# Nanobody variants against BadR

The target is the bacterial transcriptional activatory protein BadR: MPQERRTEQGEAVTALILDVFRLNGRLLIEGDRLVSGLGLTSARWQILGAIAYADQPESVAAHARTMGVHRQGVQRIVNEMHKEGIIGFEPNPHHKRAHLVVLTQKGKTLYEAAILRQNPWVNELSTGLSLDDLMTAQKVIDLLRTRLEEASTQESES

The starting nanobody, numbered sequentially rather than by an antibody scheme: QLQLVESGGGLVQAGGSLRLSCTASGSSAIMGWFRQGPGKEREFVASIIRLDGSTYYADSVKGRFTISRDNAKNTLYLQMNSLKSEDTAVYYCAAGYGGFFGLGFNHWGKGTRVTVSS

Here is the predicted structure of the unmutated complex.
């Protein structure tokens, strides 16, 4: 079907996707501002959060995969935070060279401080928004992400 | 696609006890319980962090409710003791991920009804 026209839903999804990209960019800028006094950036904050709330300690590669970003960029930032005593490494029983990444006590303290700054900001950002609208938006975004992940898995298996 | 299924709701007399369960199709960074009483907004009840087991409770349930989890079974529990009529609500299991901007609950069960009679 080389010339199929977008459906009405296809047009709406396209507009939503474009807005998601623009929102992400703005959120990274605001994150930098929120944590600048802590010696953090949005990039460092993302990595701290991924480590802090992982199901179990994971490698840099696993965290990068979960975050949907390039491993090399994550590794560089992790190494910097390791030198600063924010992140530690532990042996990986399943891989000799891919160490597990953990937060030190300093790292936990910095992450908690960032959350304390974010909480009032996100409450203000959400003022006047309908809870039902927010829940619907989250549901739609999650469904789209899941479809893309399932499509990638099926292509790899074929 | 994380799926959450609650069970254990029912009718119980004030002062009684009830245990809610929530089975998850996979793991998540945080799990918790919310509730929505008649004519009220959904409110936080309790949560537990997977990595370190830390628990948090709403003031209205502290000392009466205990949240716990079985990581091997991906099952979350809420032990509710000393139940009051104010605890009457639909109880929702919730799960979330951590990352940029902290932790957010982005997966929800359909809920299980708890009715506390006088």
């Amino acid at each position: 079907m080389p010339q199929e026209r977008r459906t009405e839903q296809g047009e709406a999804v396209t507009a939503l996707i474009l807005d998601v990209f623009r929102l992400n960019g703005r959120l990274l800028i605001e994150g930098d501002r929120l944590v600048s006094g802590l010696g953090l950036t949005s990039a460092r904050w993302q990595i701290l959060g991924a480590i802090a709330y992982a199901d179990q300690p994971e490698s840099v590669a696993a965290h990068a995969r979960t975050m949907g970003v390039h491993r090399q960029g994550v590794q560089r930032i992790v190494n910097e935070m390791h030198k600063e005593g924010i992140i530690g490494f532990e042996p990986n029983p399943h891989h000799k060279r891919a160490h597990l990444v953990v937060l030190t006590q300093k790292g936990k303290t910095l992450y908690e401080a960032a959350i304390l700054r974010q909480n009032p900001w996100v409450n203000e950002l959400s003022t006047g928004l309908s809870l039902d609208d927010l829940m619907t938006a989250q549901k739609v975004i999650d469904l789209l992400r899941t479809r893309l992940e399932e499509a990638s898995t099926q292509e790899s298996e074929s | 696609q994380l799926q959450l299924v609650e069970s254990g709701g029912g009718l119980v007399q004030a002062g009684g006890s009830l245990r809610l369960s929530c089975t998850a199709s996979g793991s998540s960074a945080i799990m918790g319980w919310f509730r929505q009483g008649p004519g009220k907004e959904r409110e936080f009840v309790a949560s537990i962090i997977r990595l370190d087991g830390s628990t948090y409770y709403a003031d209205s349930v502290k000392g009466r409710f205990t949240i716990s989890r079985d990581n091997a079974k991906n099952t979350l529990y809420l032990q509710m003791n000393s139940l009051k009529s104010e605890d009457t609500a639909v109880y929702y299991c919730a799960a979330g991920y951590g990352g940029f901007f902290g932790l957010g609950f982005n997966h929800w069960g359909k809920g299980t009804r708890v009715t506390v009679s006088s």

All structures here are predicted, and every change in binding is computed from them rather than measured.

## CDR3 and CDR2 at the target's helices and loop

Round 1 makes L51R+F100M+F105Y+N106S, one swap in CDR2 and three in CDR3, and computed binding goes up. The binder's Phe100 lies against target Leu27, Leu28, Gly31, Ser42, Trp45 and Gln46. The more flexible Met100 keeps to Ser42, Trp45 and Gln46 and adds a backbone hydrogen bond to Trp45. Arg51 trades leucine's packing on target Ala52 and Gln56 for hydrogen bonds to the backbone of target Ile51 and Ala52.

Tyr105 grazes target Gln138, Ser106 rests on it as the asparagine did, and the binder's Phe101 loses its backbone hydrogen bond to target Gln118. No single swap can take the credit, and all four carry forward.

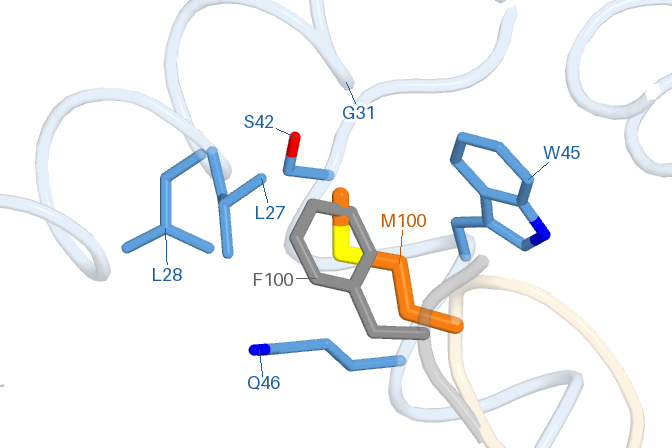
F100M, with the old side chain in gray, the new one in orange, and target residues including Ser42, Trp45 and Gln46 in blue. The close-ups each come from a single predicted structure, whose polar contacts are dashed; a bond that most other predictions lack is treated as absent in the text.

Round 2, F101V in CDR3, is predicted to be strongly deleterious. Phe101 sits among Leu27, Trp45, Gln118 and Trp121 of the target's helices, whereas the valine variant cannot be placed reliably. A short, branched side chain probably cannot fill this largely hydrophobic pocket as the ring does, and Phe101 stays.

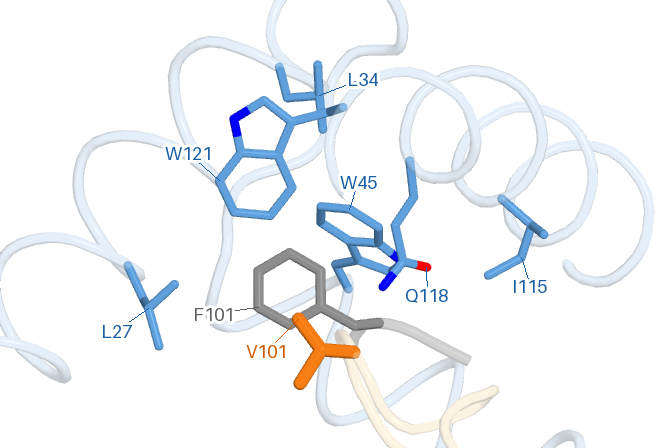
F101V among target Leu27, Trp45, Gln118 and Trp121.

In round 3, R51L restores the starting CDR2 residue, and the modelled interface improves. Arginine's hydrogen bonds to the target backbone give way to leucine packing on Ala52, Gln56 and Pro57, where a target helix runs into a loop. Elsewhere, binder Gln1 gains a hydrogen bond to target Asp142, and binder Arg50 loses its salt bridge to target Asp55. The alanine and proline seem to suit a nonpolar partner. Leu51 is kept, and the result suggests that round 1 owed its gain to the CDR3 swaps as a group.

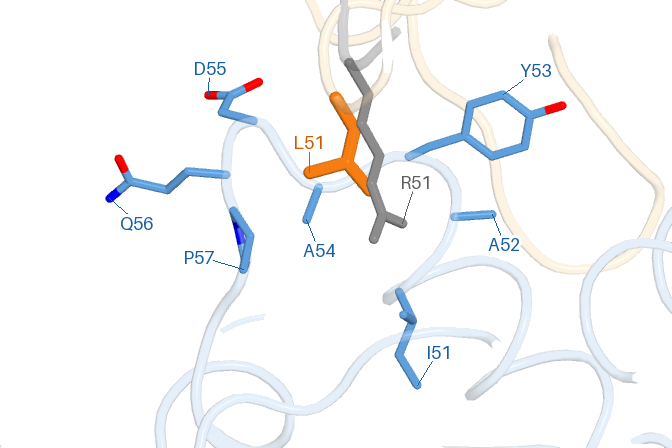
R51L beside target Ala52, Gln56 and Pro57.

Round 4 tries G102V in CDR3, and computed binding goes down sharply. Gly102 only brushes target Tyr53, Tyr111 and Ile115, yet with valine no dependable binding mode emerges. There may be no room for a side chain, or the loop may need backbone angles that glycine adopts easily. The swap is dropped.

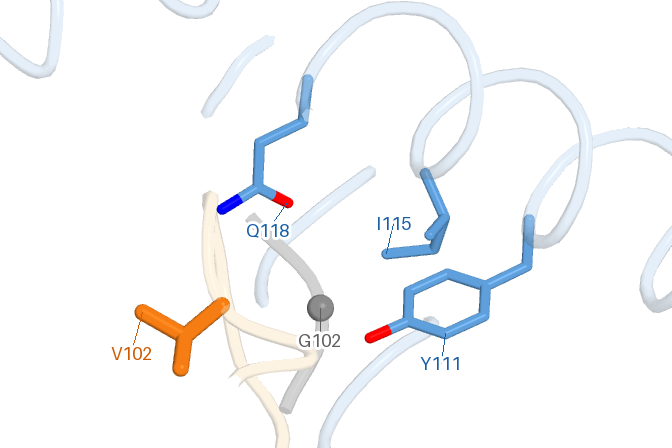
G102V near target Tyr111, Ile115 and Gln118.

With S28G+R50S+L51R+Y105F, spanning all three CDRs in round 5, the modelled interface deteriorates badly. Gly28 loses serine's light touch on target Asp55, and Ser50 hardly reaches that residue, where Arg50 packed against it. Arg51 bonds to the backbone of target Ala52 and leans on Tyr53, while Phe105 makes a backbone hydrogen bond to target Gln138.

The whole nanobody shifts, bringing its framework residues Phe34 and Arg42 onto target Met135, and Glu41 onto target Asp132. Binder Gln1, Ile49 and Met100 part from target Asp142, Tyr53 and Leu28, respectively. The new contacts apparently do not make up for the old arrangement, and none of the swaps is kept.

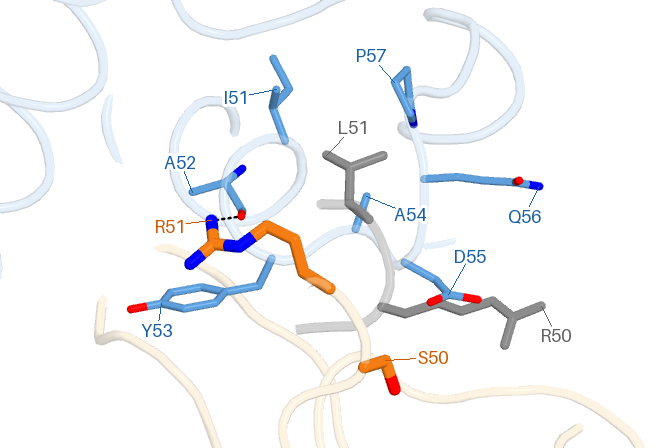
L51R and R50S along the target stretch from Ile51 to Pro57.

## Along CDR3

Round 6 combines G98E+M100S+F101H+S106L and is predicted to be highly deleterious. In the best design so far, Met100 covers target Leu28, Gly31, Ser42, Trp45 and Gln46, and Phe101 fills its pocket with the backbone bond to target Gln118 back in place. Binder Gly98 and Ser106 make only glancing contacts. The variant has no trustworthy placement. Making both hydrophobic anchors more polar is a plausible cause, though the four swaps cannot be separated here.

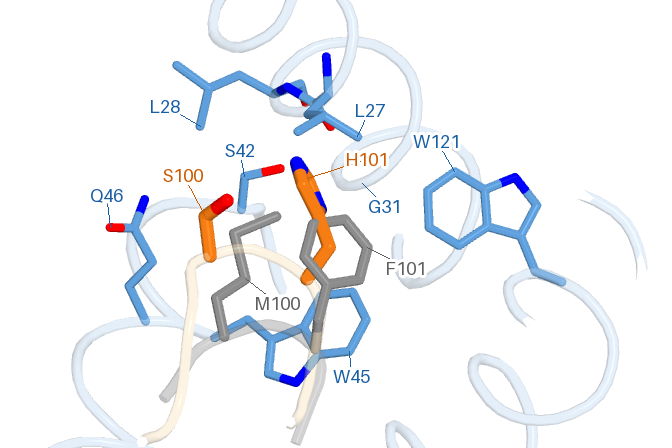
F101H and M100S with target Leu27, Ser42, Trp45 and Trp121.

Round 7 makes M100Y alone, and computed binding goes down steeply. Methionine's packing around target Ser42, Trp45 and Gln46 is replaced by no convincing complex. The starting design accommodates phenylalanine here, so a ring as such is unlikely to be the whole problem. Tyrosine's hydroxyl may lack room or a partner. Met100 remains.

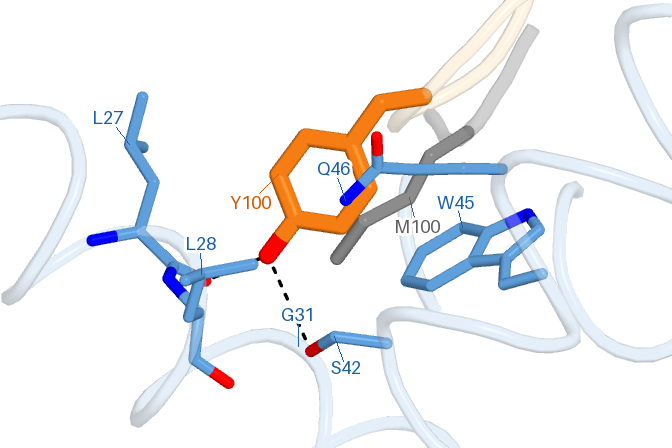
M100Y facing target Leu28, Gly31, Ser42, Trp45 and Gln46.

In round 8, I49F+G98M+F101Q+G102Y makes the modelled interface deteriorate severely. Binder Ile49, in CDR2, packs against target Tyr53, and both glycines skim the same ring. All three become bulkier, while the pocket at target Trp45 and Trp121 is offered a polar amide in place of phenylalanine. Either crowding or lost hydrophobic packing could be responsible, but the variant's position is too uncertain to tell. It is set aside.

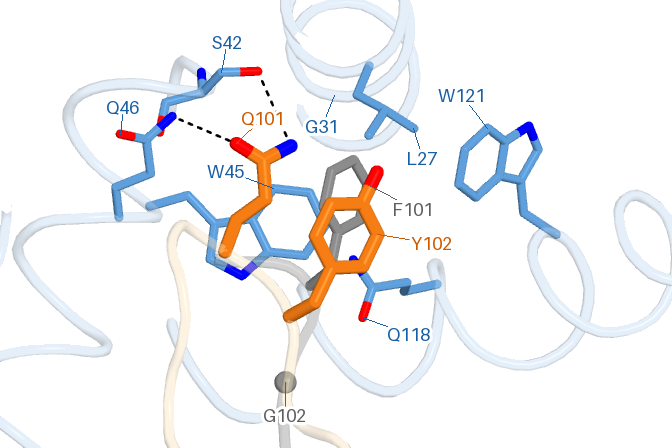
F101Q and G102Y with target Leu27, Trp45, Gln118 and Trp121.

G99I, in round 9, is predicted to be very deleterious. Gly99 hydrogen-bonds through its backbone to target Tyr111, and the isoleucine variant finds no clear way to dock. That bond draws the main chain close to the target, probably leaving little space for a branched side chain. Gly99 is retained.

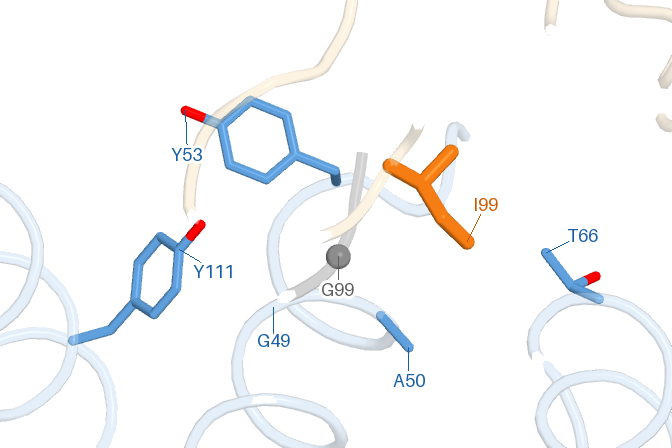
G99I near target Gly49, Tyr53 and Tyr111.

Round 10 places S106E toward the end of CDR3, and computed binding goes down a long way. Ser106 makes only slight contact with target Gln138, so losing it hardly explains why the variant cannot be positioned with confidence. Repulsion between glutamate and nearby target Asp142 is one possibility. The serine stays.

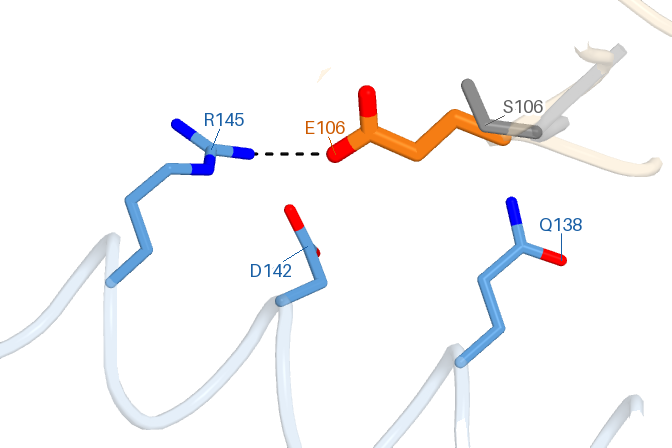
S106E beside target Gln138, Asp142 and Arg145.

Round 11 brings G99S+F101Y+L103T+S106I, and the modelled interface deteriorates greatly. The original residues meet the target at Tyr111, the Trp45 pocket, Tyr53 and, lightly, Gln138, in that order. No reliable structure shows what replaces those contacts. Earlier single swaps suggest that positions 99, 101 and 106 are all sensitive, so the blame cannot be assigned. The best design so far stands.

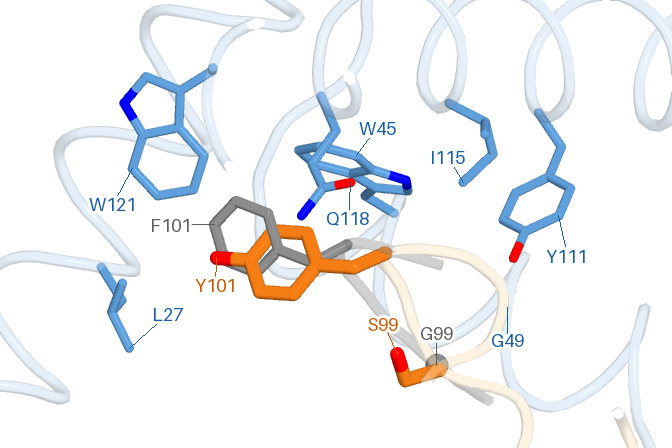
F101Y and G99S with target Trp45, Tyr111, Gln118 and Trp121.

## Around target Tyr53 and the Trp45 pocket

Round 12 tries L103V in CDR3, which is predicted to be beneficial. Both leucine and valine lie against target Tyr53, and the hydrogen bond from binder Gln1 to target Asp142 disappears, so the contacts do not explain the gain. Perhaps the shorter side chain keeps the hydrophobic contact while fitting the loop more comfortably. Val103 joins the best design so far.

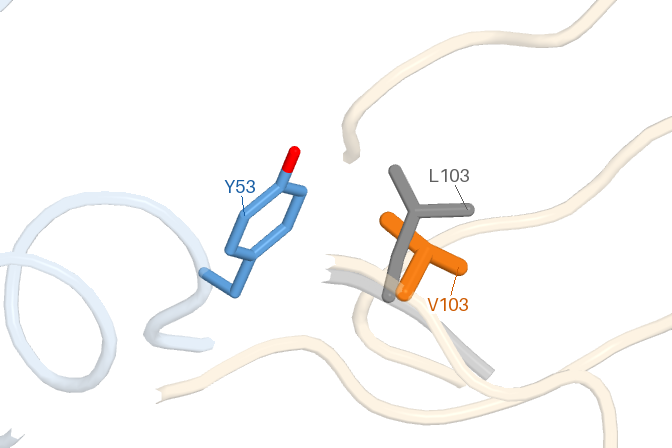
L103V against target Tyr53.

In round 13, I30W+L51Y+F101Y+S106E sends computed binding far down. Binder Ile30, in CDR1, rests on target Tyr53, Leu51 on target Ala52, Gln56 and Pro57, and Phe101 in the tryptophan-lined pocket. Each grows larger, and the variant has no credible docking geometry. Crowding may contribute, but S106E was already very costly alone, so the other three cannot be judged individually. Nothing carries forward.

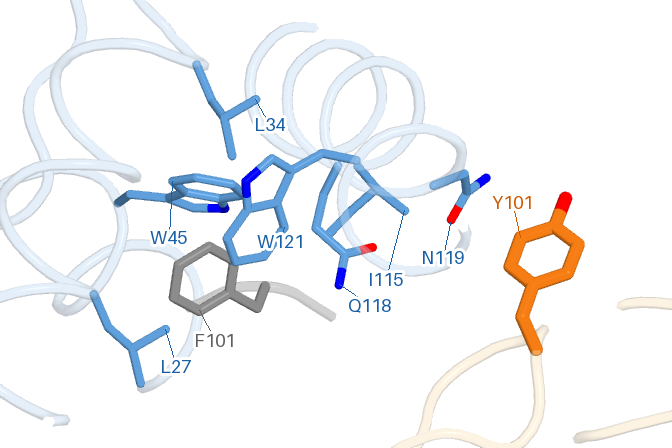
F101Y, laid onto the earlier design's pose, among target Leu27, Trp45, Gln118 and Trp121.

Round 14 makes I49Y in CDR2, and the modelled interface deteriorates markedly. Tyrosine packs against target Tyr53 as isoleucine does, and binder Ser27 even gains a hydrogen bond to target Asp55. These contacts leave the loss unexplained, although a large ring may fit less well than a compact aliphatic group. Ile49 is kept.

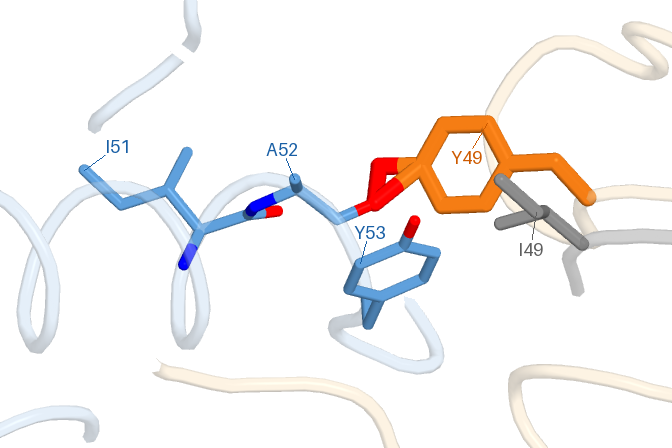
I49Y next to target Ile51, Ala52 and Tyr53.

The swap in round 15, G98R in CDR3, is predicted to be severely deleterious. Gly98 lightly touches target Gly49 and Tyr53, and with arginine the complex is no longer well defined. A long, charged side chain is probably hard to house where the loop passes so near the target helix. The glycine remains.

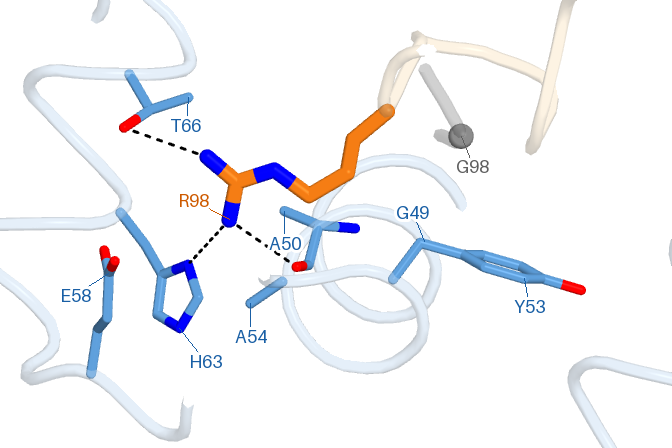
G98R near target Gly49, Tyr53, Glu58 and His63.

With F101H in round 16, computed binding goes down heavily. Phe101 contacts target Leu27, Gly31, Trp45, Gln118 and Trp121, while the histidine variant cannot be seated with any certainty. Histidine is aromatic but smaller and more polar, which suggests that the pocket needs hydrophobic bulk as well as a flat shape. The swap is discarded.

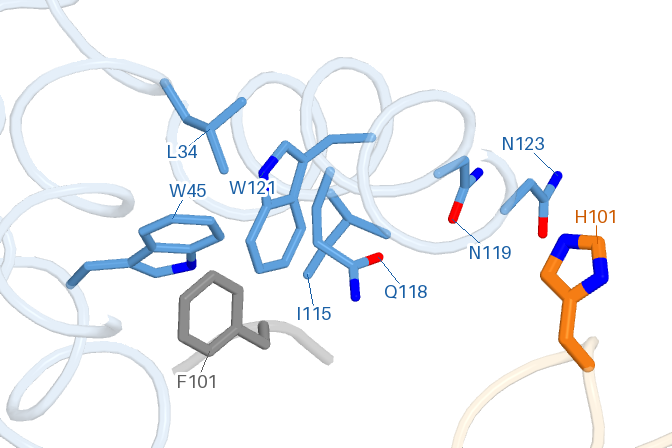
F101H, laid onto the earlier design's pose, with target Trp45, Gln118 and Trp121.

Round 17 tests I49M in CDR2, and the modelled interface deteriorates, though less than with tyrosine. Methionine still meets target Tyr53, but binder Asp52 loses its salt bridge to target Lys108, and Phe101 loses contact with target Gly31. Since both replacements reach Tyr53, isoleucine's compact, branched shape may matter more than the contact itself. Ile49 stays.

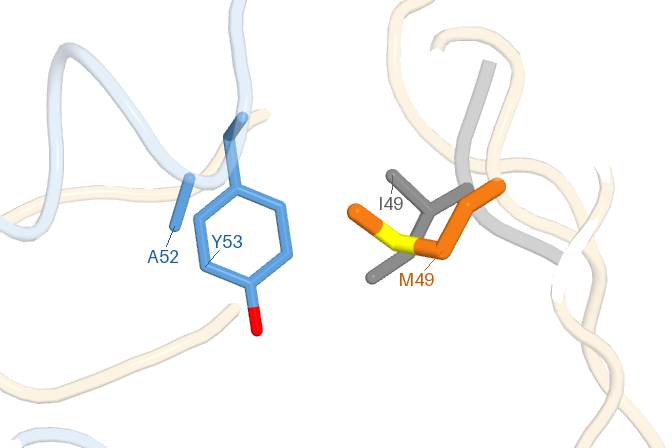
I49M beside target Ala52 and Tyr53.

## The interface as a whole

The best design overall comes from round 12 and differs from the start by F100M+L103V+F105Y+N106S. Its computed binding is far better than the starting design's, and its interface is predicted with moderate confidence.

Its sequence is: QLQLVESGGGLVQAGGSLRLSCTASGSSAIMGWFRQGPGKEREFVASIIRLDGSTYYADSVKGRFTISRDNAKNTLYLQMNSLKSEDTAVYYCAAGYGGMFGVGYSHWGKGTRVTVSS

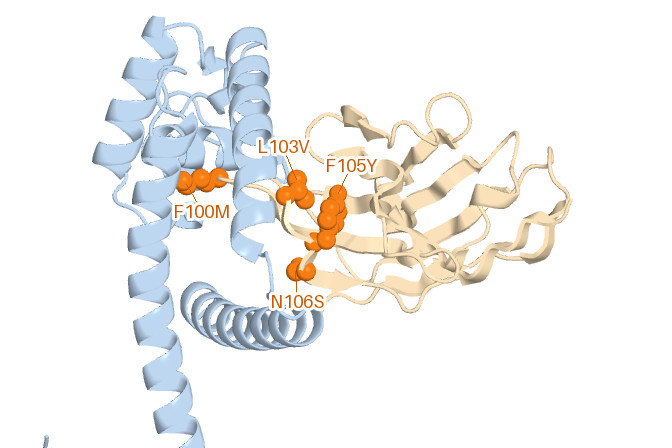
The whole final complex, with BadR in pale blue, the nanobody in pale orange and the side chains that differ from the start as orange spheres.

The predictions favor two hydrophobic CDR3 side chains against BadR's helices: Phe101 in the pocket formed by target Leu27, Gly31, Trp45, Gln118 and Trp121, and Met100 across target Leu28, Ser42, Trp45 and Gln46. They also favor glycine at binder positions 98, 99 and 102, with the Gly99 backbone bonded to target Tyr111.

Around target Tyr53, the preferred design presents compact aliphatic residues: Ala29, Ile30, Ile49 and Val103. In CDR2, Leu51 covers target Ala52, Gln56 and Pro57, flanked by Arg50 against target Asp55 and Asp52 paired with target Lys108.

The predictions argue against smaller or more polar residues at binder position 101, tyrosine at 100, bulk in place of those glycines, longer side chains at 49, arginine at 51 and glutamate at 106.